# Designing an antibody against a ParE toxin

A glutamate on a target helix sits where the antibody's heavy and light chains converge. It belongs to the ParE toxin of the parDE type II toxin-antitoxin system of Flavobacterium nitrogenifigens, and the binder is an antibody Fv.

Target sequence: MNYKIIVSPIALTNIEEALEYYILKVSKKVALDFLNDYKKVYKALQINPFYQFHDTNYRYLPFKKFPYVAFFIVDELSKTVFLNAIFHTSQNPEKYPVR

Starting design: VH: EVQLVQSGAEVKKPGESLRISCKGSGYTFTKYNIEWVRQMPGKGLEWMGDIRTRDSDTNYSPSFQGHVTISADKSISTAYLQWSSLKASDTAMYYCARSRGRLFAYFDYWGQGTLVTVSS VL: DIVMTQTPLSLPVTPGEPASISCKSSQSLSYGPDDPGGLTWYLQKPGQSPQLLIYWGEFLASGVPDRFSGSGSGTDFTLKISRVEAEDVGVYYCQNGGTELQTFGQGTKLEIK

All structures, and all verdicts on whether binding rises, falls or holds, are computed rather than measured. Binder residues carry H: or L: for the heavy or light chain and are numbered sequentially along each chain. Target residues have no prefix.

That glutamate is Glu16, which forms an acidic patch with Glu17 and Glu20. Beside it runs a hydrophobic surface including Leu19, Ile23, Ala31, Leu32 and Leu35, bordered by Lys28 and Lys39. Each round mutates the running best, initially the starting design.

## The acidic patch and the light-chain rim

Problem: In round 1, what does H:Tyr32Thr/H:Arg54Asn/H:Arg100His do across the heavy-chain loops?

Solution: Predicted affinity is lower, and the set is dropped. H:Arg100 lies against Glu16 and forms a salt bridge with Glu20. Histidine hydrogen-bonds to Glu16 but loses the bridge. The other mutations remove faint contacts, from H:Tyr32 to Glu16 and from H:Arg54 to Glu20, so the blame cannot be divided.

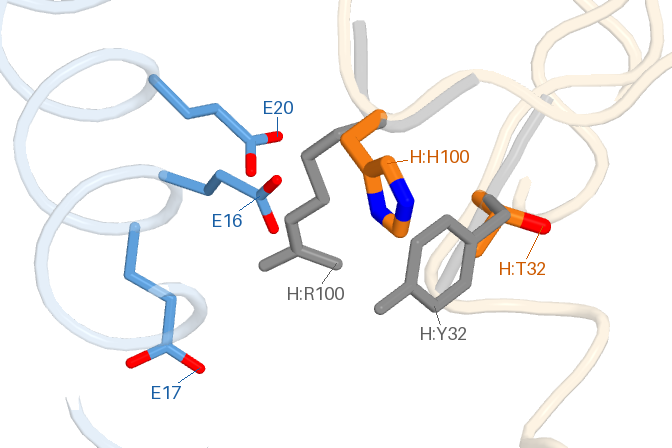
H:Arg100His and H:Tyr32Thr are shown near Glu16, Glu17 and Glu20, with old side chains gray, new ones orange and target residues blue. Only one of the repeated predictions is pictured each time, with dashes for its possible hydrogen bonds; only those that persist from model to model count as bonds in the text.

Problem: How does H:Arg100Lys, in CDR-H3, fare in round 2?

Solution: It lowers predicted affinity. Lysine keeps the positive charge and the contact with Glu16, but here makes no salt bridge to Glu20. A new hydrogen bond from L:Tyr31 to Lys28 apparently fails to compensate. Preserving a charge does not guarantee preserving its pairing.

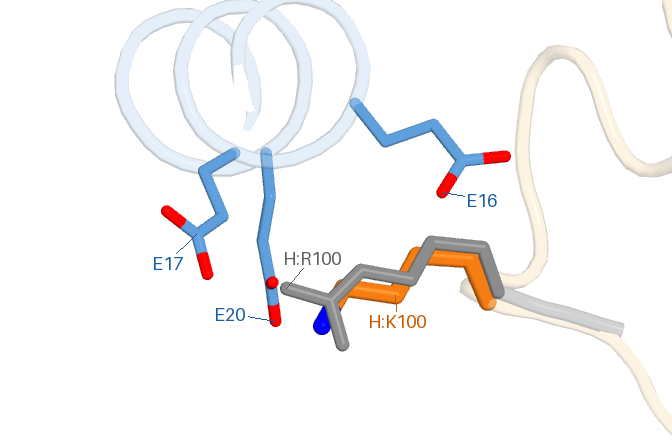
H:Arg100Lys is shown beside Glu16, Glu17 and Glu20.

Problem: Round 3 tries L:Tyr31Phe/L:Asp35Gly in CDR-L1 with the framework mutation L:Tyr55Leu. What follows?

Solution: Predicted affinity falls. In the running best, L:Tyr31 rests on Lys28 and Leu32, L:Asp35 on Leu32 and Asn36, and L:Tyr55 on Leu12. Each replacement is smaller and could cover less surface, but the variant has no reliable modelled pose in which to check this.

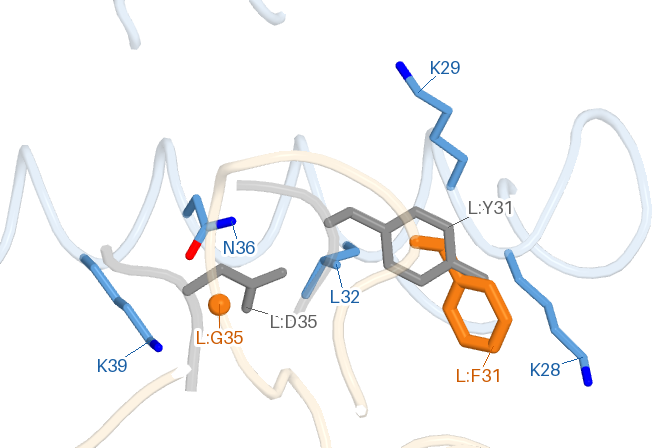
L:Tyr31Phe and L:Asp35Gly are shown with Lys28, Leu32, Asn36 and Lys39.

Problem: What does H:Arg100His do by itself in round 4?

Solution: Predicted affinity is lower. Histidine still touches Glu16, but the Glu20 salt bridge is gone. Shorter than arginine and mostly uncharged at neutral pH, it seems a poor partner for that carboxylate. This mutation could therefore account for the loss in round 1.

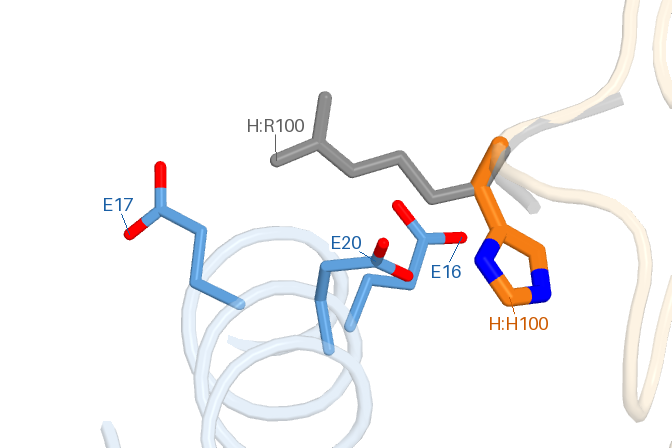
H:Arg100His is shown facing Glu16, Glu17 and Glu20.

## The hydrophobic surface and its edges

Problem: What comes of L:Thr99Tyr, in CDR-L3, in round 5?

Solution: The variant has lower predicted affinity. The threonine has no lasting contact with the target, and the tyrosine variant cannot be placed with confidence. The larger ring may crowd its neighbours, but the contacts offer no explanation.

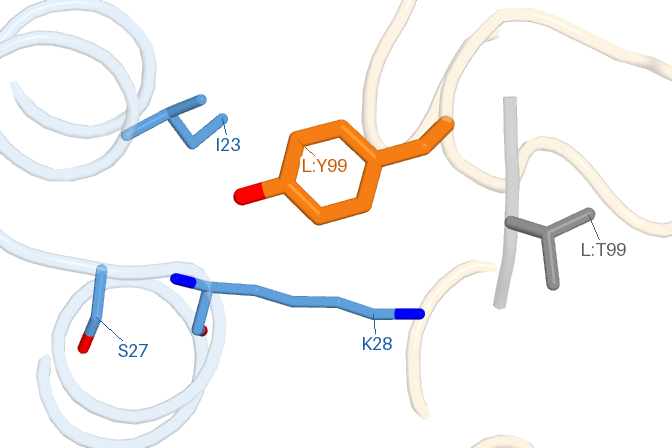
L:Thr99Tyr is shown near Ile23, Ser27 and Lys28.

Problem: Where does H:Tyr106Phe/L:Ser30Thr/L:Phe59Tyr leave the design in round 6?

Solution: Predicted affinity drops. H:Tyr106 in CDR-H3 hydrogen-bonds to Glu16, and phenylalanine lacks the hydroxyl for that. L:Phe59 in CDR-L2, which lies against Tyr38, Lys39 and Tyr42, gains a hydroxyl, while L:Ser30 has no steady contact to lose. The missing hydrogen bond is a plausible cause, though the pose is uncertain and no mutation is isolated.

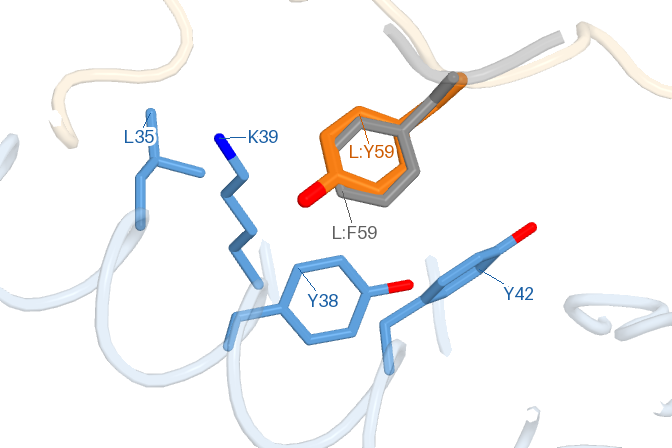
L:Phe59Tyr is shown with Leu35, Tyr38, Lys39 and Tyr42.

Problem: What is the effect of H:Arg54Glu/L:Ser30Phe/L:Tyr31Arg in round 7?

Solution: Predicted affinity is about the same, so the running best stays. Arginine at L:31 gives up the tyrosine's contact with Lys28 and only grazes Leu32, while the new L:Phe30 settles against Leu32. One ring may be standing in for another. H:Arg54Glu removes only a marginal contact with Glu20.

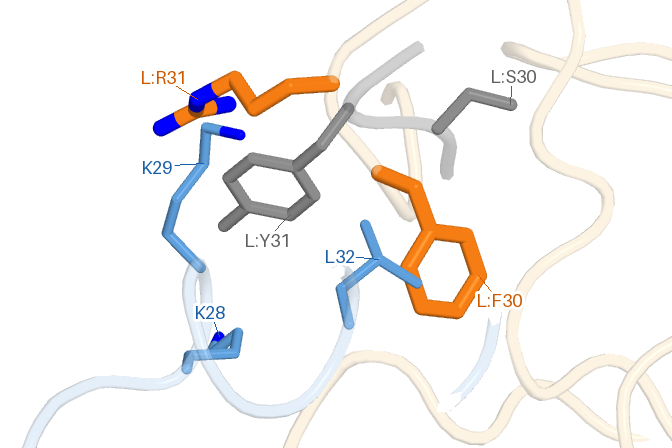
L:Tyr31Arg and L:Ser30Phe are shown beside Lys28, Lys29 and Leu32.

Problem: Round 8 combines H:Phe104Leu in CDR-H3 with L:Trp56Met/L:Glu58Ile in CDR-L2. How does it do?

Solution: Predicted affinity is much lower, and no dependable pose emerges. H:Phe104 normally covers Ile23, Ala31 and Leu32, and L:Trp56 spans Leu12, Ile15, Glu16, Leu19 and Leu35. Smaller side chains probably cannot match these broad rings. Isoleucine also cannot make the salt bridge from L:Glu58 to Lys39. Any or all of these losses could matter.

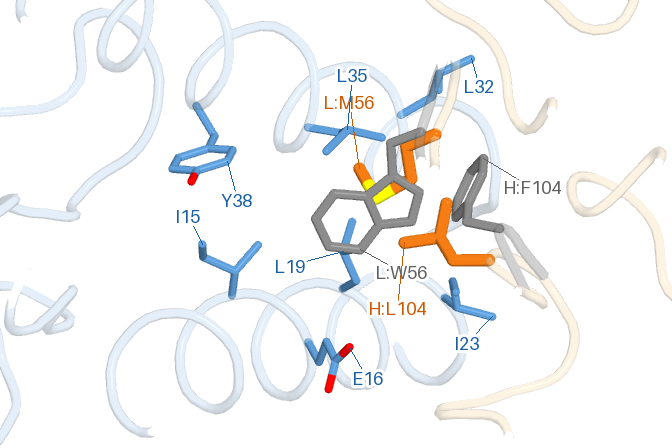
L:Trp56Met and H:Phe104Leu, with the variant laid onto the earlier design's pose, are shown among Ile15, Leu19, Ile23, Leu32 and Leu35.

Problem: What happens with H:Tyr106Val/L:Asp35Leu/L:Phe59Met in round 9?

Solution: Predicted affinity falls steeply. Valine cannot supply the hydrogen bond to Glu16, leucine replaces a charged group beside Leu32 and Asn36, and methionine removes the ring lying against Tyr38, Lys39 and Tyr42. All the replacements are hydrophobic, which alone seems insufficient here. Without a trustworthy pose, their separate effects remain unknown.

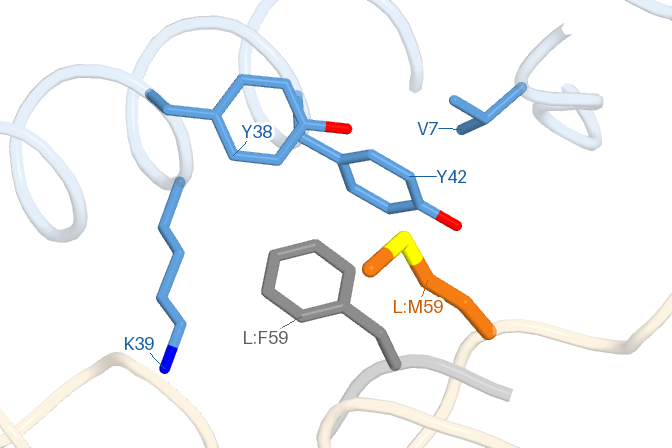
L:Phe59Met is shown near Val7, Tyr38, Lys39 and Tyr42.

## Heavy-chain charges and the light-chain loops

Problem: How does H:Lys31Arg, in CDR-H1, perform in round 10?

Solution: Predicted affinity is essentially unchanged, and the mutation is not kept. The lysine only brushes Glu17, whereas arginine forms a salt bridge with it. At the edge of an interface, such a pair may gain little over the contacts both charges already make with water.

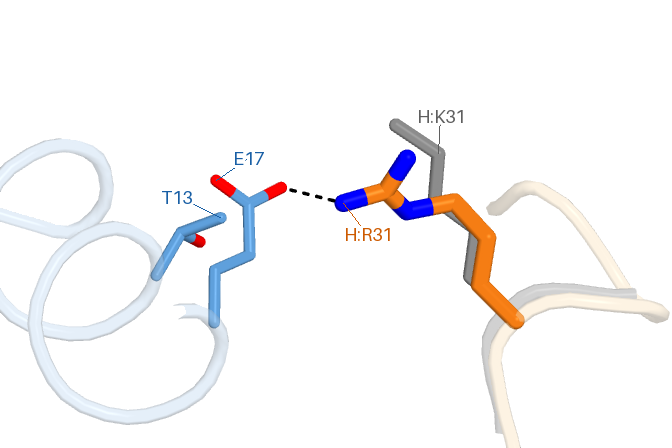
H:Lys31Arg is shown with Thr13 and Glu17.

Problem: What does round 11 give with H:Arg100Met?

Solution: It gives much lower predicted affinity and no convincing pose. Methionine has a long chain that might lie against Glu16, but no charge to pair with Glu20. Together with the histidine and lysine results, this suggests that the salt bridge is what matters at H:100.

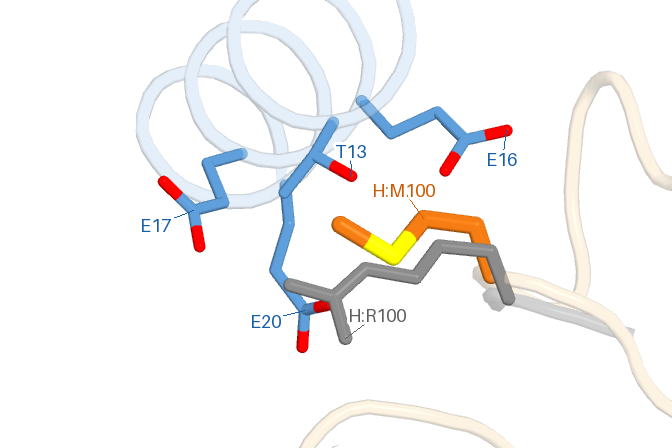
H:Arg100Met is shown near Thr13, Glu16, Glu17 and Glu20.

Problem: How does the light chain respond to L:Tyr31Pro/L:Asp35Phe/L:Phe59Tyr in round 12?

Solution: Predicted affinity is far lower. Proline removes the ring resting on Lys28 and Leu32, phenylalanine puts bulk where the aspartate meets Leu32 and Asn36, and L:59 gains a hydroxyl near Tyr38 and Tyr42. The variant's placement is unreliable, so contacts cannot identify the cause.

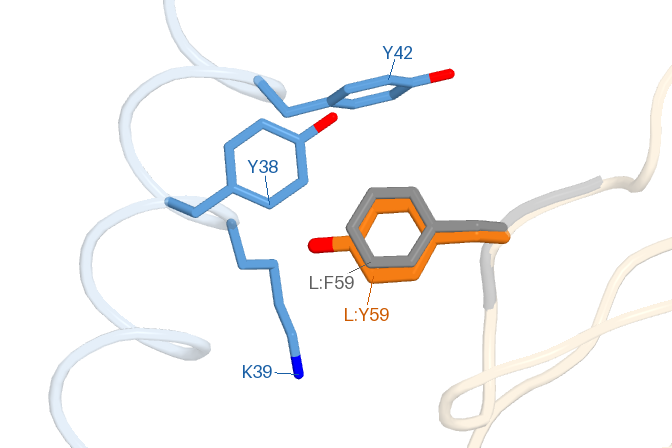
L:Phe59Tyr, with the variant laid onto the earlier design's pose, is shown beside Tyr38, Lys39 and Tyr42.

## CDR-H3 and CDR-L1

Problem: What does H:Gly101Val, in CDR-H3, do in round 13?

Solution: Predicted affinity is much higher, and this variant becomes the running best. Glycine makes no steady contact, whereas valine packs against Glu20, and H:Phe104 now also reaches Leu35. Valine probably fills an empty space, and its branched side chain may steady the loop. Even a charged target residue offers carbon atoms to pack against.

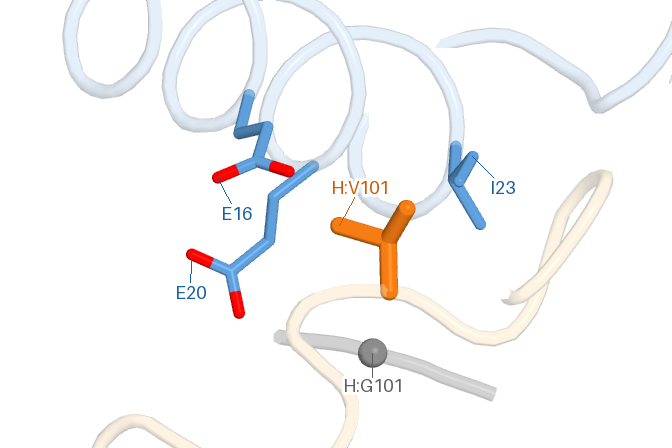
H:Gly101Val is shown with Glu16, Glu20 and Ile23.

Problem: How does L:Tyr31Pro fare alone in round 14?

Solution: Predicted affinity holds about level, and the running best stays. The tyrosine's contact with Leu32 gives way to a glancing one between proline and Asn36. L:Asp35 gains a salt bridge to Lys39 as L:Pro36 loses contact with that lysine. The loop seems to exchange contacts of similar worth.

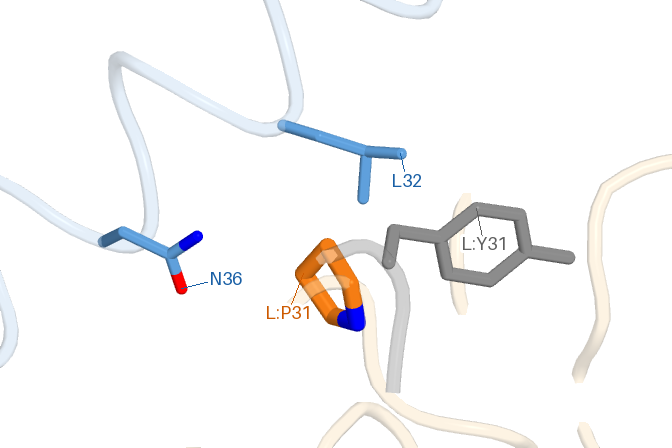
L:Tyr31Pro is shown beside Leu32 and Asn36.

Problem: What results from H:Val101Asn/H:Leu103Phe/L:Asp34Ser in round 15?

Solution: Predicted affinity is lower, so the set is discarded. Asparagine trades valine's packing on Glu20 for a hydrogen bond to Glu16. Phenylalanine at H:103 keeps Ile23 and adds Lys28, and L:34 skims Asn36 as before. H:Tyr106 gains packing on Glu16, but H:Phe104 loses Leu35. Undoing the contacts gained in round 13 may outweigh the additions, though no mutation is isolated.

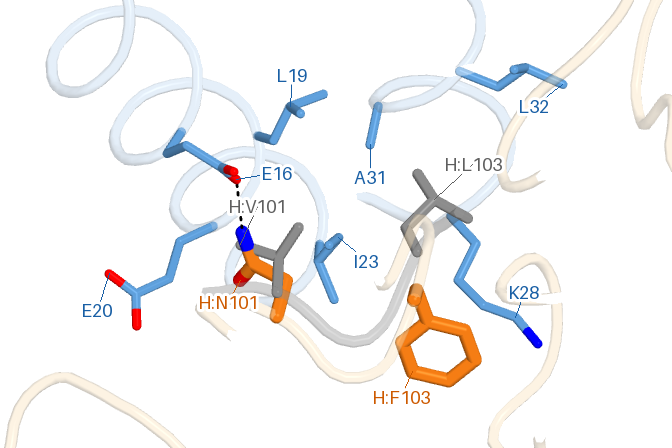
H:Val101Asn and H:Leu103Phe are shown with Glu16, Glu20, Ile23 and Lys28.

Problem: Round 16 joins H:Arg100Lys with L:Tyr31Pro and, in CDR-L3, L:Leu101Val. What is the result?

Solution: Predicted affinity is higher, and all three mutations enter the running best. Unlike in round 2, lysine keeps both the Glu16 contact and the Glu20 salt bridge, perhaps helped by the neighbouring H:Val101. Proline takes over the tyrosine's contact with Leu32, and L:Asp35 pairs with Lys39. Meanwhile H:Leu103 leaves Ile23 and L:Pro36 leaves Lys39. Neither residue at L:101 steadily touches the target. The gain belongs to the combination.

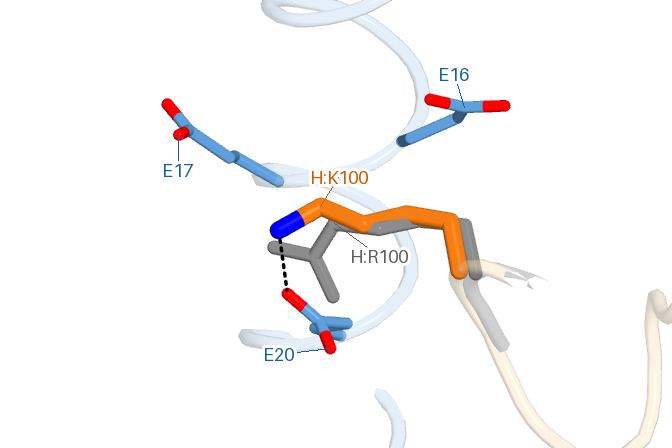
H:Arg100Lys is shown against Glu16, Glu17 and Glu20.

Problem: What does H:Phe104Tyr, in CDR-H3, do in round 17?

Solution: Predicted affinity is much lower, and phenylalanine stays. Its ring nestles among Leu19, Ile23, Lys28, Ala31, Leu32 and Leu35. Tyrosine retains only the Leu32 packing and hydrogen-bonds to the backbone of Lys28. H:Val101 also loses a contact with Glu16, while L:Asp35 gains packing and a hydrogen bond with Asn36. The hydroxyl probably displaces the ring from a snug nonpolar pocket, at a cost the new hydrogen bonds do not repay.

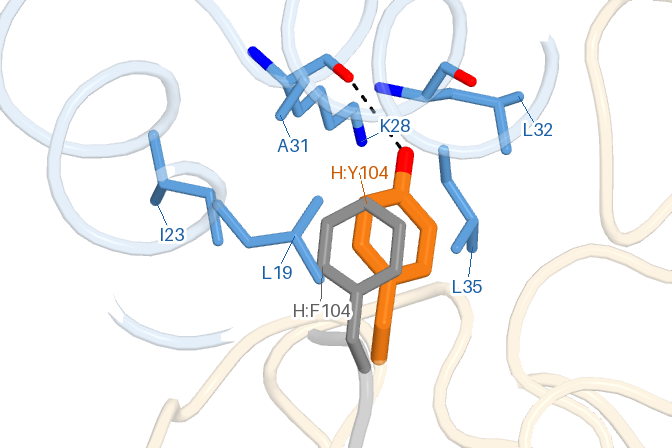
H:Phe104Tyr is shown among Leu19, Ile23, Lys28, Ala31, Leu32 and Leu35.

## The whole interface

The best design overall comes from round 16 and carries H:Arg100Lys/H:Gly101Val/L:Tyr31Pro/L:Leu101Val. Its modelled interface is confident, and its predicted affinity is much higher than that of the starting design.

Final design: VH: EVQLVQSGAEVKKPGESLRISCKGSGYTFTKYNIEWVRQMPGKGLEWMGDIRTRDSDTNYSPSFQGHVTISADKSISTAYLQWSSLKASDTAMYYCARSKVRLFAYFDYWGQGTLVTVSS VL: DIVMTQTPLSLPVTPGEPASISCKSSQSLSPGPDDPGGLTWYLQKPGQSPQLLIYWGEFLASGVPDRFSGSGSGTDFTLKISRVEAEDVGVYYCQNGGTEVQTFGQGTKLEIK

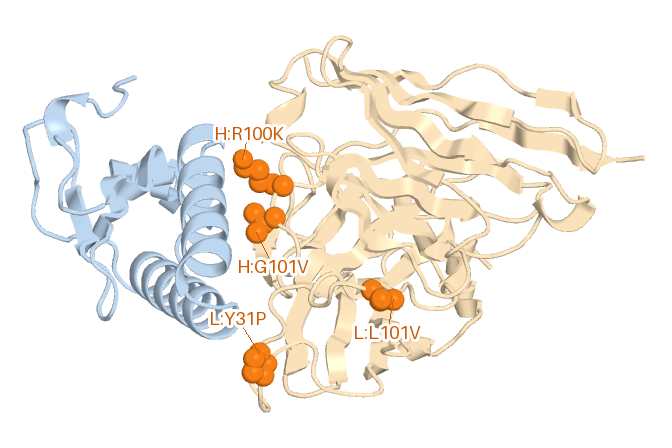
The final complex is shown with the target pale blue, the binder pale orange and the side chains that differ from the start as orange spheres.

At the acidic patch, the predictions favor a long, positively charged side chain at H:100 that actually pairs with Glu20, and a compact hydrophobic valine at H:101 against Glu16 and Glu20. On the hydrophobic surface, they favor phenylalanine at H:104.

They also support keeping H:Tyr106 hydrogen-bonded to Glu16, L:Trp56 spread from Leu12 to Leu35, L:Phe59 against Tyr38 and Tyr42, and the acidic L:Glu58 and L:Asp35 beside Lys39. That evidence is weaker, because these positions change only in combinations. L:31 is more permissive, accepting tyrosine or proline near Leu32.

The predictions argue against histidine or methionine at H:100, a hydroxyl on the H:104 ring, tyrosine at L:99, and shrinking several aromatic contacts at once. Overall, they favor close packing around a preserved Glu20 salt bridge over extra polar contacts at the rim or hydrogen bonds gained at the expense of packing.